User: The target is a HAD-IB family hydrolase from a candidate division WOR-3 bacterium.

Target sequence: MSKACFFDLDGTLIPNPSSEVRFLKILFKKLQISPSGVVIWFLESLFKYKNFKNSKAYYHGLKAEHIYKVLKSSQNKIIKAISQKAIDHIEQKRKEGYRLFLITGAPDFIAQVVSDYLKLEGFYASFLEIRNGKYTGKIKGKIPFGKNKEFILKEIARREGIELKNSITYADHHKDIHFLEASGIFFAVNPTKKLRKIVPQNQILIWD

Starting minibinder: MASPSFNFDDDLSLLRELANSDPDSALPKLERYMRAILSAVGYSPRQAEEILRDPEVRRAVLKIVEEIASDRR

Here is the predicted structure of the unmutated complex.
Amino acid sequence: MSKACFFDLDGTLIPNPSSEVRFLKILFKKLQISPSGVVIWFLESLFKYKNFKNSKAYYHGLKAEHIYKVLKSSQNKIIKAISQKAIDHIEQKRKEGYRLFLITGAPDFIAQVVSDYLKLEGFYASFLEIRNGKYTGKIKGKIPFGKNKEFILKEIARREGIELKNSITYADHHKDIHFLEASGIFFAVNPTKKLRKIVPQNQILIWD
Amino acid sequence: MASPSFNFDDDLSLLRELANSDPDSALPKLERYMRAILSAVGYSPRQAEEILRDPEVRRAVLKIVEEIASDRR
């Protein structure tokens, strides 16, 4: 049975603002969308598809090829946002024989950039559905959010022959407490106020 | 810069909450959502108030409130 590290992305490997916010700022700038236009974009996406479950509807209708183009021109900004302390920690755990995985609510194309840069073994992300070269706004499979992160973690561990009691989880947000507690070892990284209150001091890391 | 801890995972939580809201409670939730978006992309609270007063934004908000009312029938 192997051991692994499972990392959340936003707030953990990348300090706030999130990787997706960083990407969307660049996208909206390239699209020359006004401040009111940004708000209207998100408001309309909430109801345009009449599906509040399992969606990132604000991507609906965008060409995947265009997203790739914006990503290629902006991915260095996302990569530079990764904490150097996180990078050093990941390299140390790789040397200690840990397999390395990312579990994140971020879009798959962002998770791919981060995973490639950090040479992670795999990731589970919000896998955005594409039809006819355009995003539908729907997420394929289980959304990596809240208790679903725990289910995803356990499924990866079962599939990969990973022993969770010798594995490590990393996250920043109290919503991820079930994910953190599912492994034998966990660290609260840059924890939210609520998470800091319920985690022992020796399980807190600051990767700002 | 110390941005708010806004995260689009939080958007998904809001979307689920709105789907279960009655029309009378939807407006304050939509306003919180709009302020969170504007804060996340770097607008001050004063700028956000100005944007929320934009007639086109207000029209979009009213459409969503009406849609919520329609879906509950």

Every structure and binding outcome discussed here is computed, not measured.

What is your verdict on the first step, Val41Phe in the binder: a help, a hindrance, or neither?

Expert: A large predicted help. Val41, in helix 2, only grazes the target's Lys25, whereas phenylalanine reaches target Leu24, Lys25, Phe28, Val38 and Phe42. The ring probably fills a mostly hydrophobic patch that valine is too small to cover. This variant becomes the template, the design that further substitutions build on.

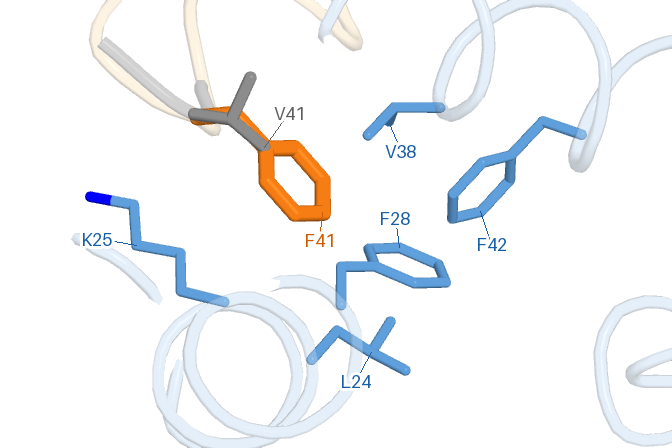
Val41Phe, with the old side chain gray, the new one orange, and target Leu24, Lys25, Phe28, Val38 and Phe42 blue. Here and below, any dashes link polar atoms that lie close in one sampled model; the discussion ignores those that don't recur across predictions.

User: Claim: the Asp71Ser variant binds better than the template. Agree or disagree?

Expert: Disagree; it is predicted to be about equal. Asp71, in helix 4, forms a salt bridge with target Lys50, while serine makes no lasting contact. That charge pair apparently contributes little. The template stays.

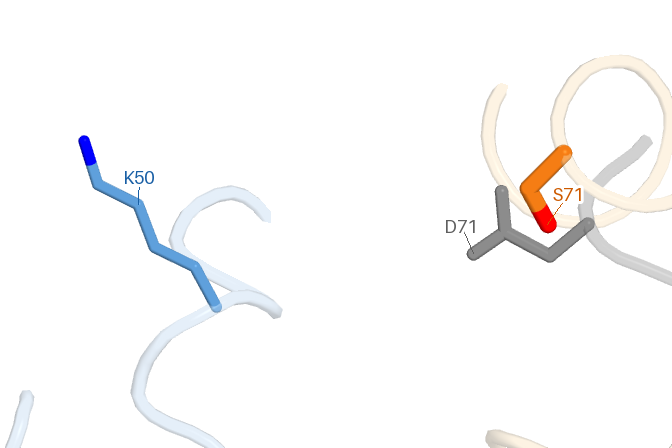
Asp71Ser beside target Lys50.

User: How do Phe8Asp, Phe41Lys and Glu67Trp together change affinity?

Expert: They are expected to lower it sharply. In the template, Phe8 in helix 1 and Phe41 both meet target Leu24 and Phe42, while Glu67 in helix 4 skims target Phe47. The variant cannot be placed reliably on the target. Trading two interface rings for charges is a plausible cause, though no substitution is isolated. None is kept.

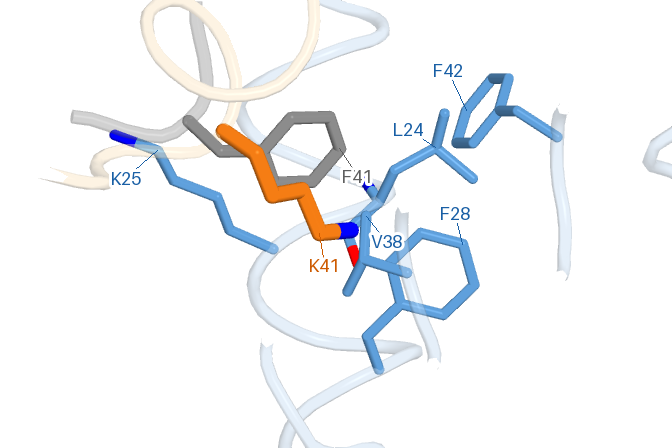
Phe41Lys laid onto the template's pose, near target Leu24, Phe28 and Phe42.

User: Predict the consequence of Asp9Glu, Leu12Phe, Leu15Val and Phe41Lys for target engagement.

Expert: Probably much weaker engagement. The template's Asp9, Leu12 and Leu15, in helix 1, touch target Phe145, Ile143 and Leu46 respectively, but the variant has no convincing bound arrangement. Phe41Lys, shared with the previous step, is the leading suspect because it brings a charge to a greasy patch. The template is unchanged.

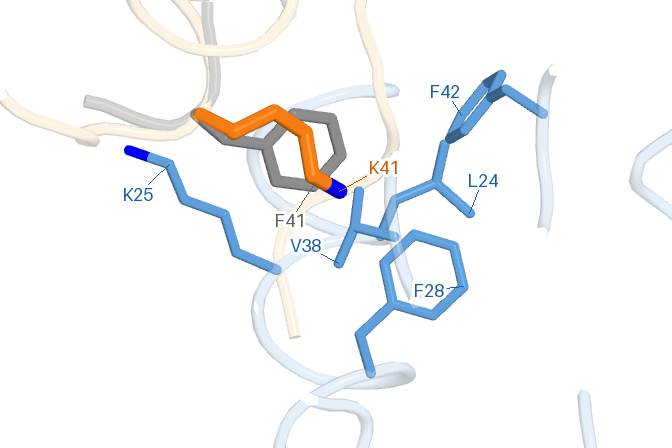
Phe41Lys overlaid on the template's pose, with target Lys25, Phe28 and Val38.

User: Any binding benefit from Ile37Leu, Phe41Val and Ile51Val?

Expert: None. The set is a large predicted liability. Leu37 in helix 2 adds target Val38, and Val51 in helix 3 adds target Val39. However, Val41 keeps only target Lys25 and Phe28, losing Leu24, Val38 and Phe42. The missing ring probably outweighs the gains, and the template stands.

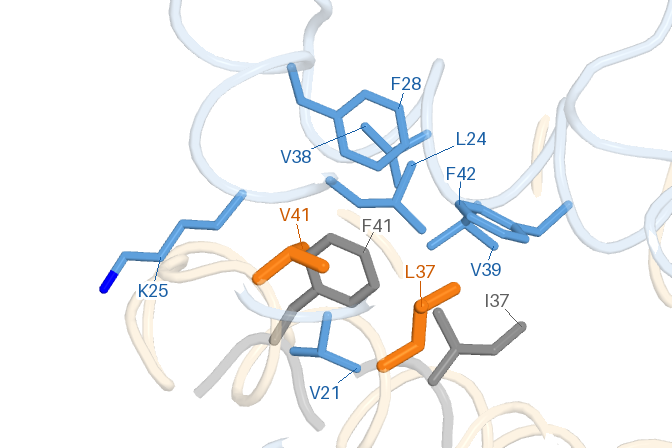
Phe41Val and Ile37Leu among target Leu24, Phe28, Val38 and Phe42.

User: What's the effect of Phe8Arg on binding?

Expert: Neutral, by prediction. Phe8 lies against target Glu20, Val21, Leu24, Phe42 and Tyr58, while arginine merely brushes target Lys56. The contacts don't explain why losing so much packing costs so little. The template keeps Phe8.

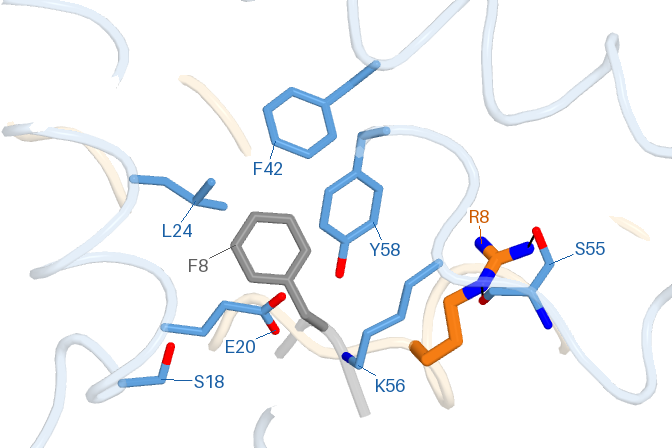
Phe8Arg with target Glu20, Leu24, Phe42, Lys56 and Tyr58.

User: Your verdict on Glu56Asp with Glu67Pro: a help, a hindrance, or neither?

Expert: Neither, really, as modelled. Both sit in helix 4. Residue 56 grazes target Ile40 either way, and proline gives up only Glu67's faint contact with target Phe47. Proline can disrupt a helix, but may be tolerated this near the chain's end. Neither is carried forward.

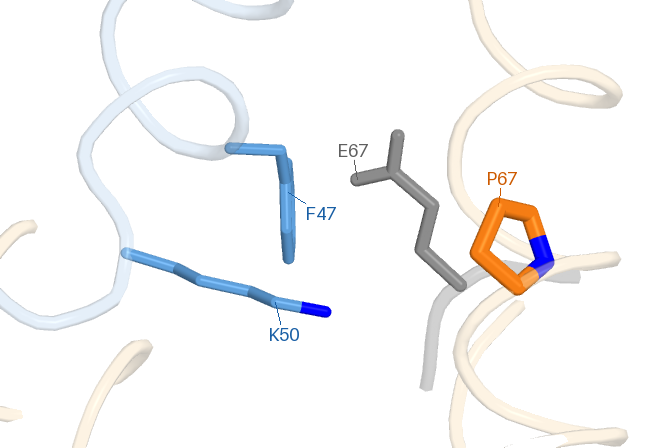
Glu67Pro near target Phe47 and Lys50.

User: Claim: Tyr33His with Ile64Phe makes a better binder than the template. Agree or disagree?

Expert: Disagree; it is predicted to bind far worse. Residue 33, in helix 2, still meets target Phe42, and Phe64, in helix 4, adds target Leu46 to Leu43 and Phe47. Elsewhere, binder Ile51 and Asp54 lose their packing against target Ser36. The bulkier ring may shift the binder, but the two effects cannot be separated. The template stays.

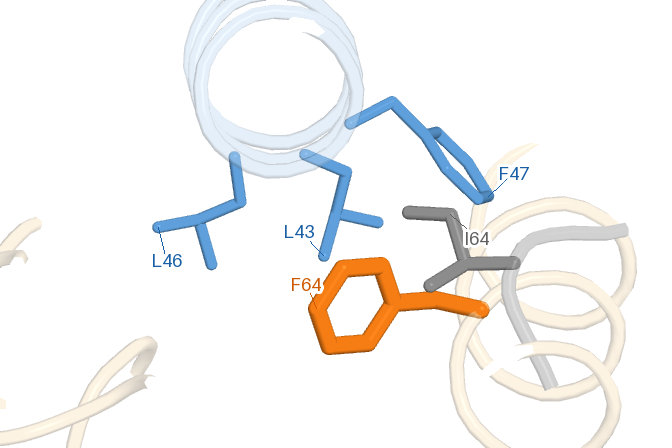
Ile64Phe against target Leu43, Leu46 and Phe47.

User: How do Ile51Thr and Glu56Arg change affinity?

Expert: They raise it, according to the prediction. Ile51 rests on target Pro35 and Ser36, whereas threonine meets Ser36 and Val39. Arg56 lightly touches target Ser34 and Ser36, besides the Ile40 that glutamate grazes. Threonine's hydroxyl and methyl may suit this partly polar surface, though either substitution could be responsible. Both enter the template.

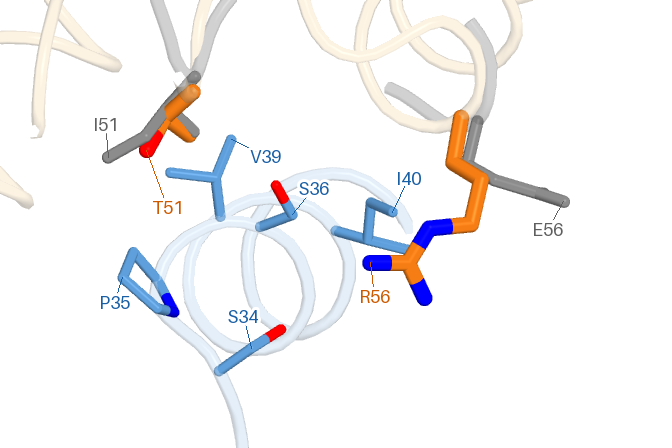
Ile51Thr and Glu56Arg with target Ser34, Pro35, Ser36, Val39 and Ile40.

User: Predict the consequence of Asp11Met and Glu67Ser for target engagement.

Expert: Probably weaker engagement. Residue 11, in helix 1, contacts target Leu46 before and after, and Ser67 settles against target Phe47, which glutamate only skims. Binder Tyr33 loses target Leu46, but the contacts offer no clear explanation. The pair is set aside.

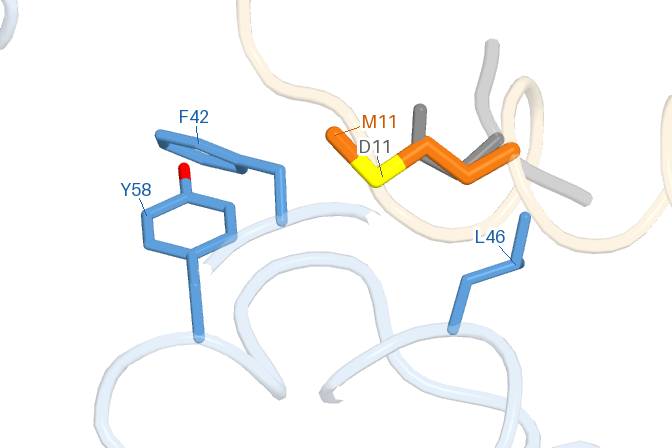
Asp11Met near target Phe42, Leu46 and Tyr58, with the old binder laid onto the new pose.

User: Any binding benefit from Asp11Met with Ile64Leu?

Expert: None; the pair is a predicted liability. Met11 loses aspartate's contact with target Leu46 and hardly reaches Phe42. Leu64 exchanges target Leu43 for Leu46 while keeping Phe47, and binder Asp54 no longer packs against target Ser36. Methionine seems to find no snug site here. The template holds.

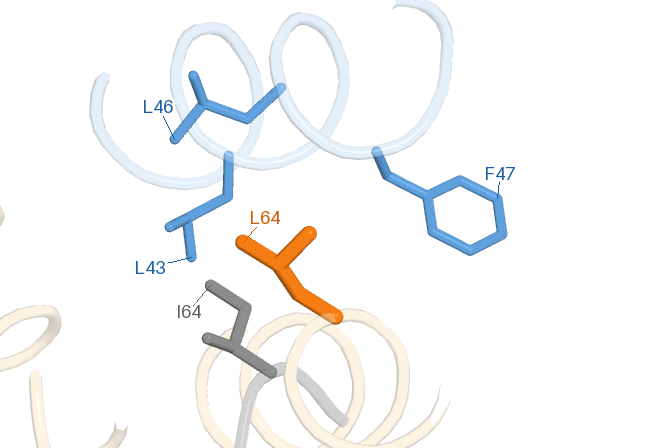
Ile64Leu beside target Leu43, Leu46 and Phe47.

User: What's the effect of Phe6Gln, Leu15Val and Thr51His on binding?

Expert: Negative, and strongly so in the prediction. Gln6, in the opening loop, loses light contacts with target Ser18 and Val21, while Val15 retains target Leu46 and Phe52. His51 touches target Pro35 and hydrogen-bonds to Ser36, but gives up Val39. Histidine's bulk or valine's poor fit in helices might be to blame. None is kept.

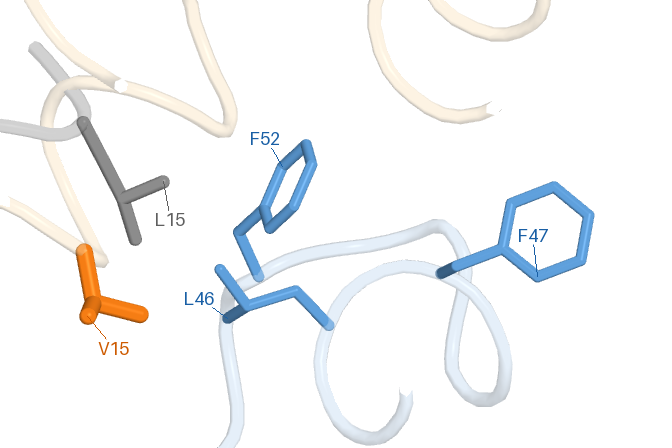
Leu15Val with target Leu46, Phe47 and Phe52.

User: Could you give me your verdict on Asp11Met with Tyr33His: a help, a hindrance, or neither?

Expert: A predicted hindrance. Met11 adds target Phe42 to Leu46, but His33 loses tyrosine's hold on target Phe42, Leu43 and Leu46. Binder Phe8 also slips off target Glu20, Leu24 and Phe42. The lost aromatic packing probably exceeds the gain. The template is unchanged.

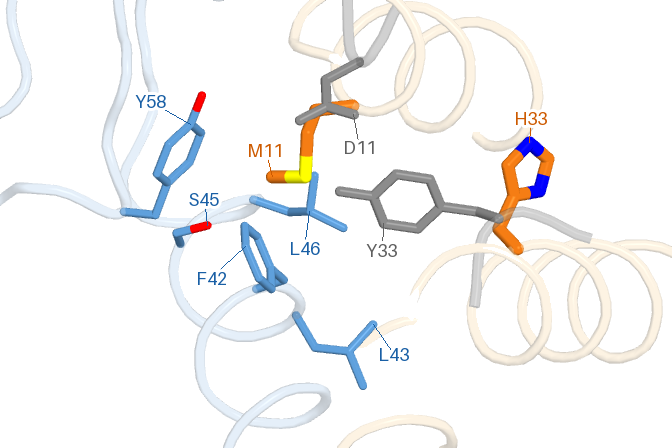
Asp11Met and Tyr33His around target Phe42, Leu43 and Leu46.

User: Claim: the variant with Asp11Met, Leu12Pro and Ile37Leu binds better than the template. Agree or disagree?

Expert: Agree, it is predicted to bind better. Where Asp11 meets only target Leu46, Met11 now also reaches Phe42, Ser45 and Tyr58. Pro12 rests against target Tyr49, replacing leucine's glancing contacts, and Leu37 adds target Val38 to Phe42. Proline, early in helix 1, may reposition that segment so methionine fits, although nothing isolates its role. All three join the template.

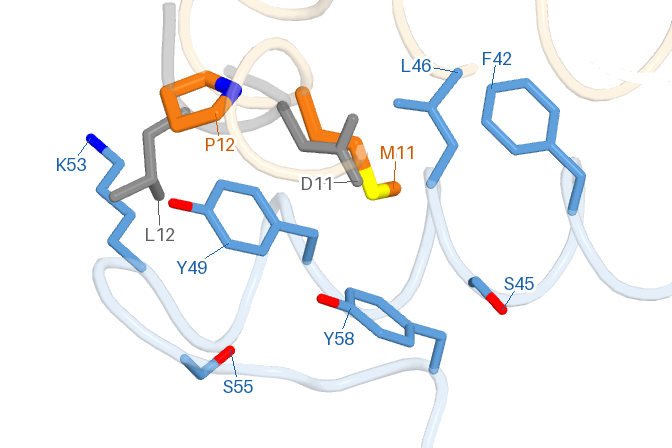
Asp11Met and Leu12Pro with target Phe42, Ser45, Leu46, Tyr49 and Tyr58.

User: How does Phe41Val alone change affinity?

Expert: It greatly lowers the predicted affinity. Valine keeps target Lys25 and Phe28 but cannot reach Leu24 or Val38. This single substitution mirrors the first step and supports the idea that the patch needs a large hydrophobic side chain. Phe41 stays.

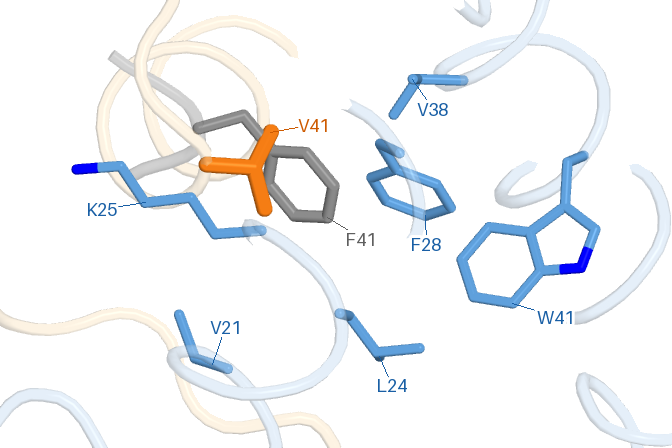
Phe41Val facing target Leu24, Lys25, Phe28 and Val38.

User: Predict the consequence of Pro12Glu, Leu30Arg and Thr51Gln for target engagement.

Expert: Probably far weaker engagement. In the template, Pro12 meets target Tyr49, Leu30 in helix 2 meets target Leu43, and Thr51 meets target Pro35, Ser36 and Val39. No dependable placement emerges for the variant. Long polar or charged side chains probably suit these largely nonpolar partners poorly. The template stands.

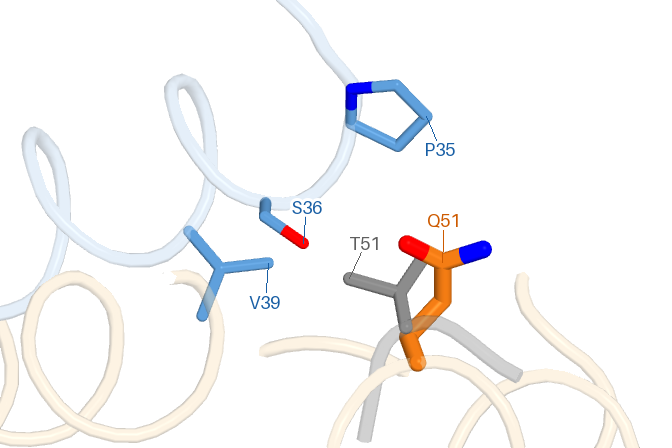
Thr51Gln laid onto the template's pose, beside target Pro35, Ser36 and Val39.

User: Any binding benefit from Pro4Lys, Leu14Met, Tyr33His and Ile64Leu?

Expert: Yes, a predicted benefit. Loop residue 4 makes no stable contact either way, and Met14, in helix 1, keeps target Phe42 but drops Leu46. His33 reaches target Phe42, whereas this template's Tyr33 has no steady partner. Leu64 again trades target Leu43 for Leu46. The contacts don't single out a cause, and Tyr33His and Ile64Leu both appear in earlier losing variants, so context probably matters. This becomes the template.

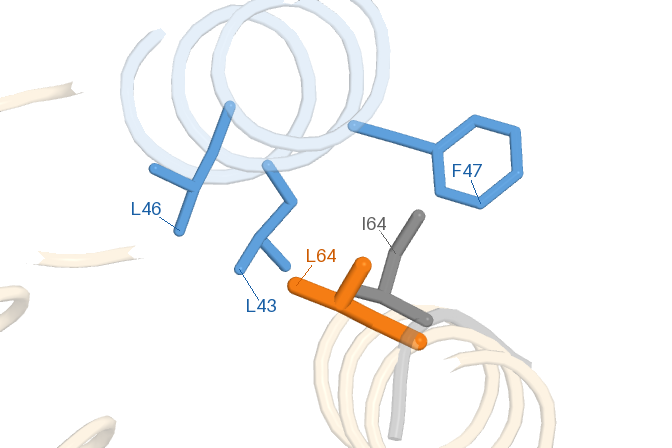
Ile64Leu among target Leu43, Leu46 and Phe47.

User: What's the effect of Asn7His, Leu37Gln, Tyr43His and Ala60Ile on binding?

Expert: Negative, by a wide predicted margin. The template's Leu37 covers target Val38 and Phe42, and its loop residue Tyr43 leans on target Pro35. Asn7, in the opening loop, and Ala60, in helix 4, just graze target Ser18 and Leu43 respectively. The variant finds no reliable binding position, perhaps because glutamine spoils hydrophobic packing or isoleucine crowds the interface. None is kept.

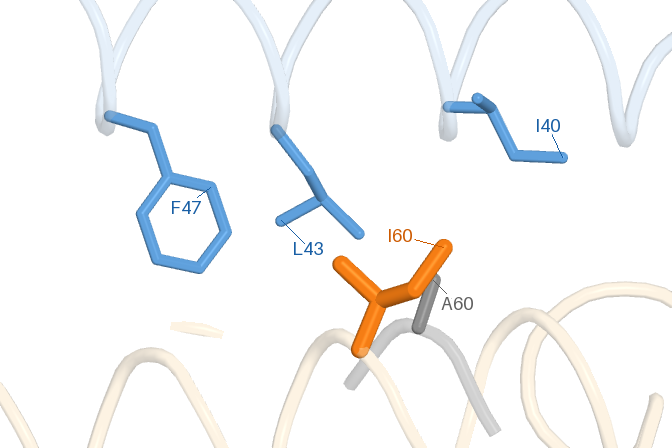
Ala60Ile near target Ile40, Leu43 and Phe47.

User: Which design comes out best, and what does this target want from a binder?

Expert: The best is the current template, predicted to bind far better than the start. It carries Pro4Lys, Asp11Met, Leu12Pro, Leu14Met, Tyr33His, Ile37Leu, Val41Phe, Ile51Thr, Glu56Arg and Ile64Leu.

Final sequence: MASKSFNFDDMPSMLRELANSDPDSALPKLERHMRALLSAFGYSPRQAEETLRDPRVRRAVLKLVEEIASDRR

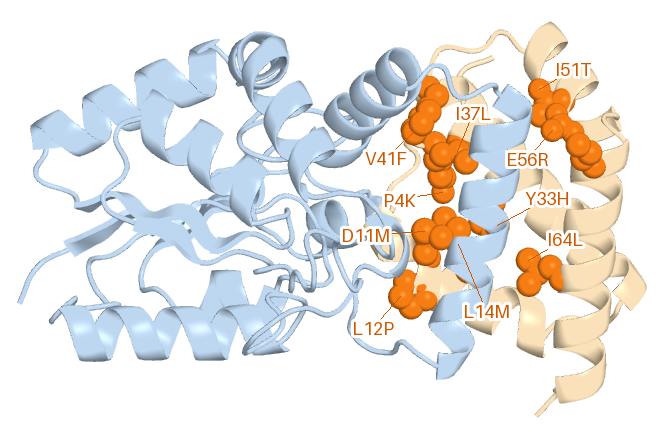
The final complex, with the target pale blue, the binder pale orange, and side chains that differ from the start as orange spheres.

The predictions favor nonpolar coverage of the target's helical face from Val38 to Tyr49. The clearest preference is phenylalanine at binder position 41, against target Leu24, Lys25, Phe28 and Val38. Binder Leu30, Met34, Leu37 and Leu38 extend that surface along helix 2, and Leu64 covers target Leu46 and Phe47.

They also favor binder Met11 near target Phe42 and Tyr58, though only in the company of Pro12 and Leu37, and compact Thr51, introduced with Arg56, beside target Ser36. Binder Phe8 and Asp71 contact the target, yet each can be replaced at little predicted cost in an earlier template.

Above all, the predictions argue against shrinking position 41. Less certainly, since the evidence comes from combined substitutions, they discourage charges at binder positions 30 and 41, glutamine at 37, histidine or glutamine at 51, and an aromatic ring at 64.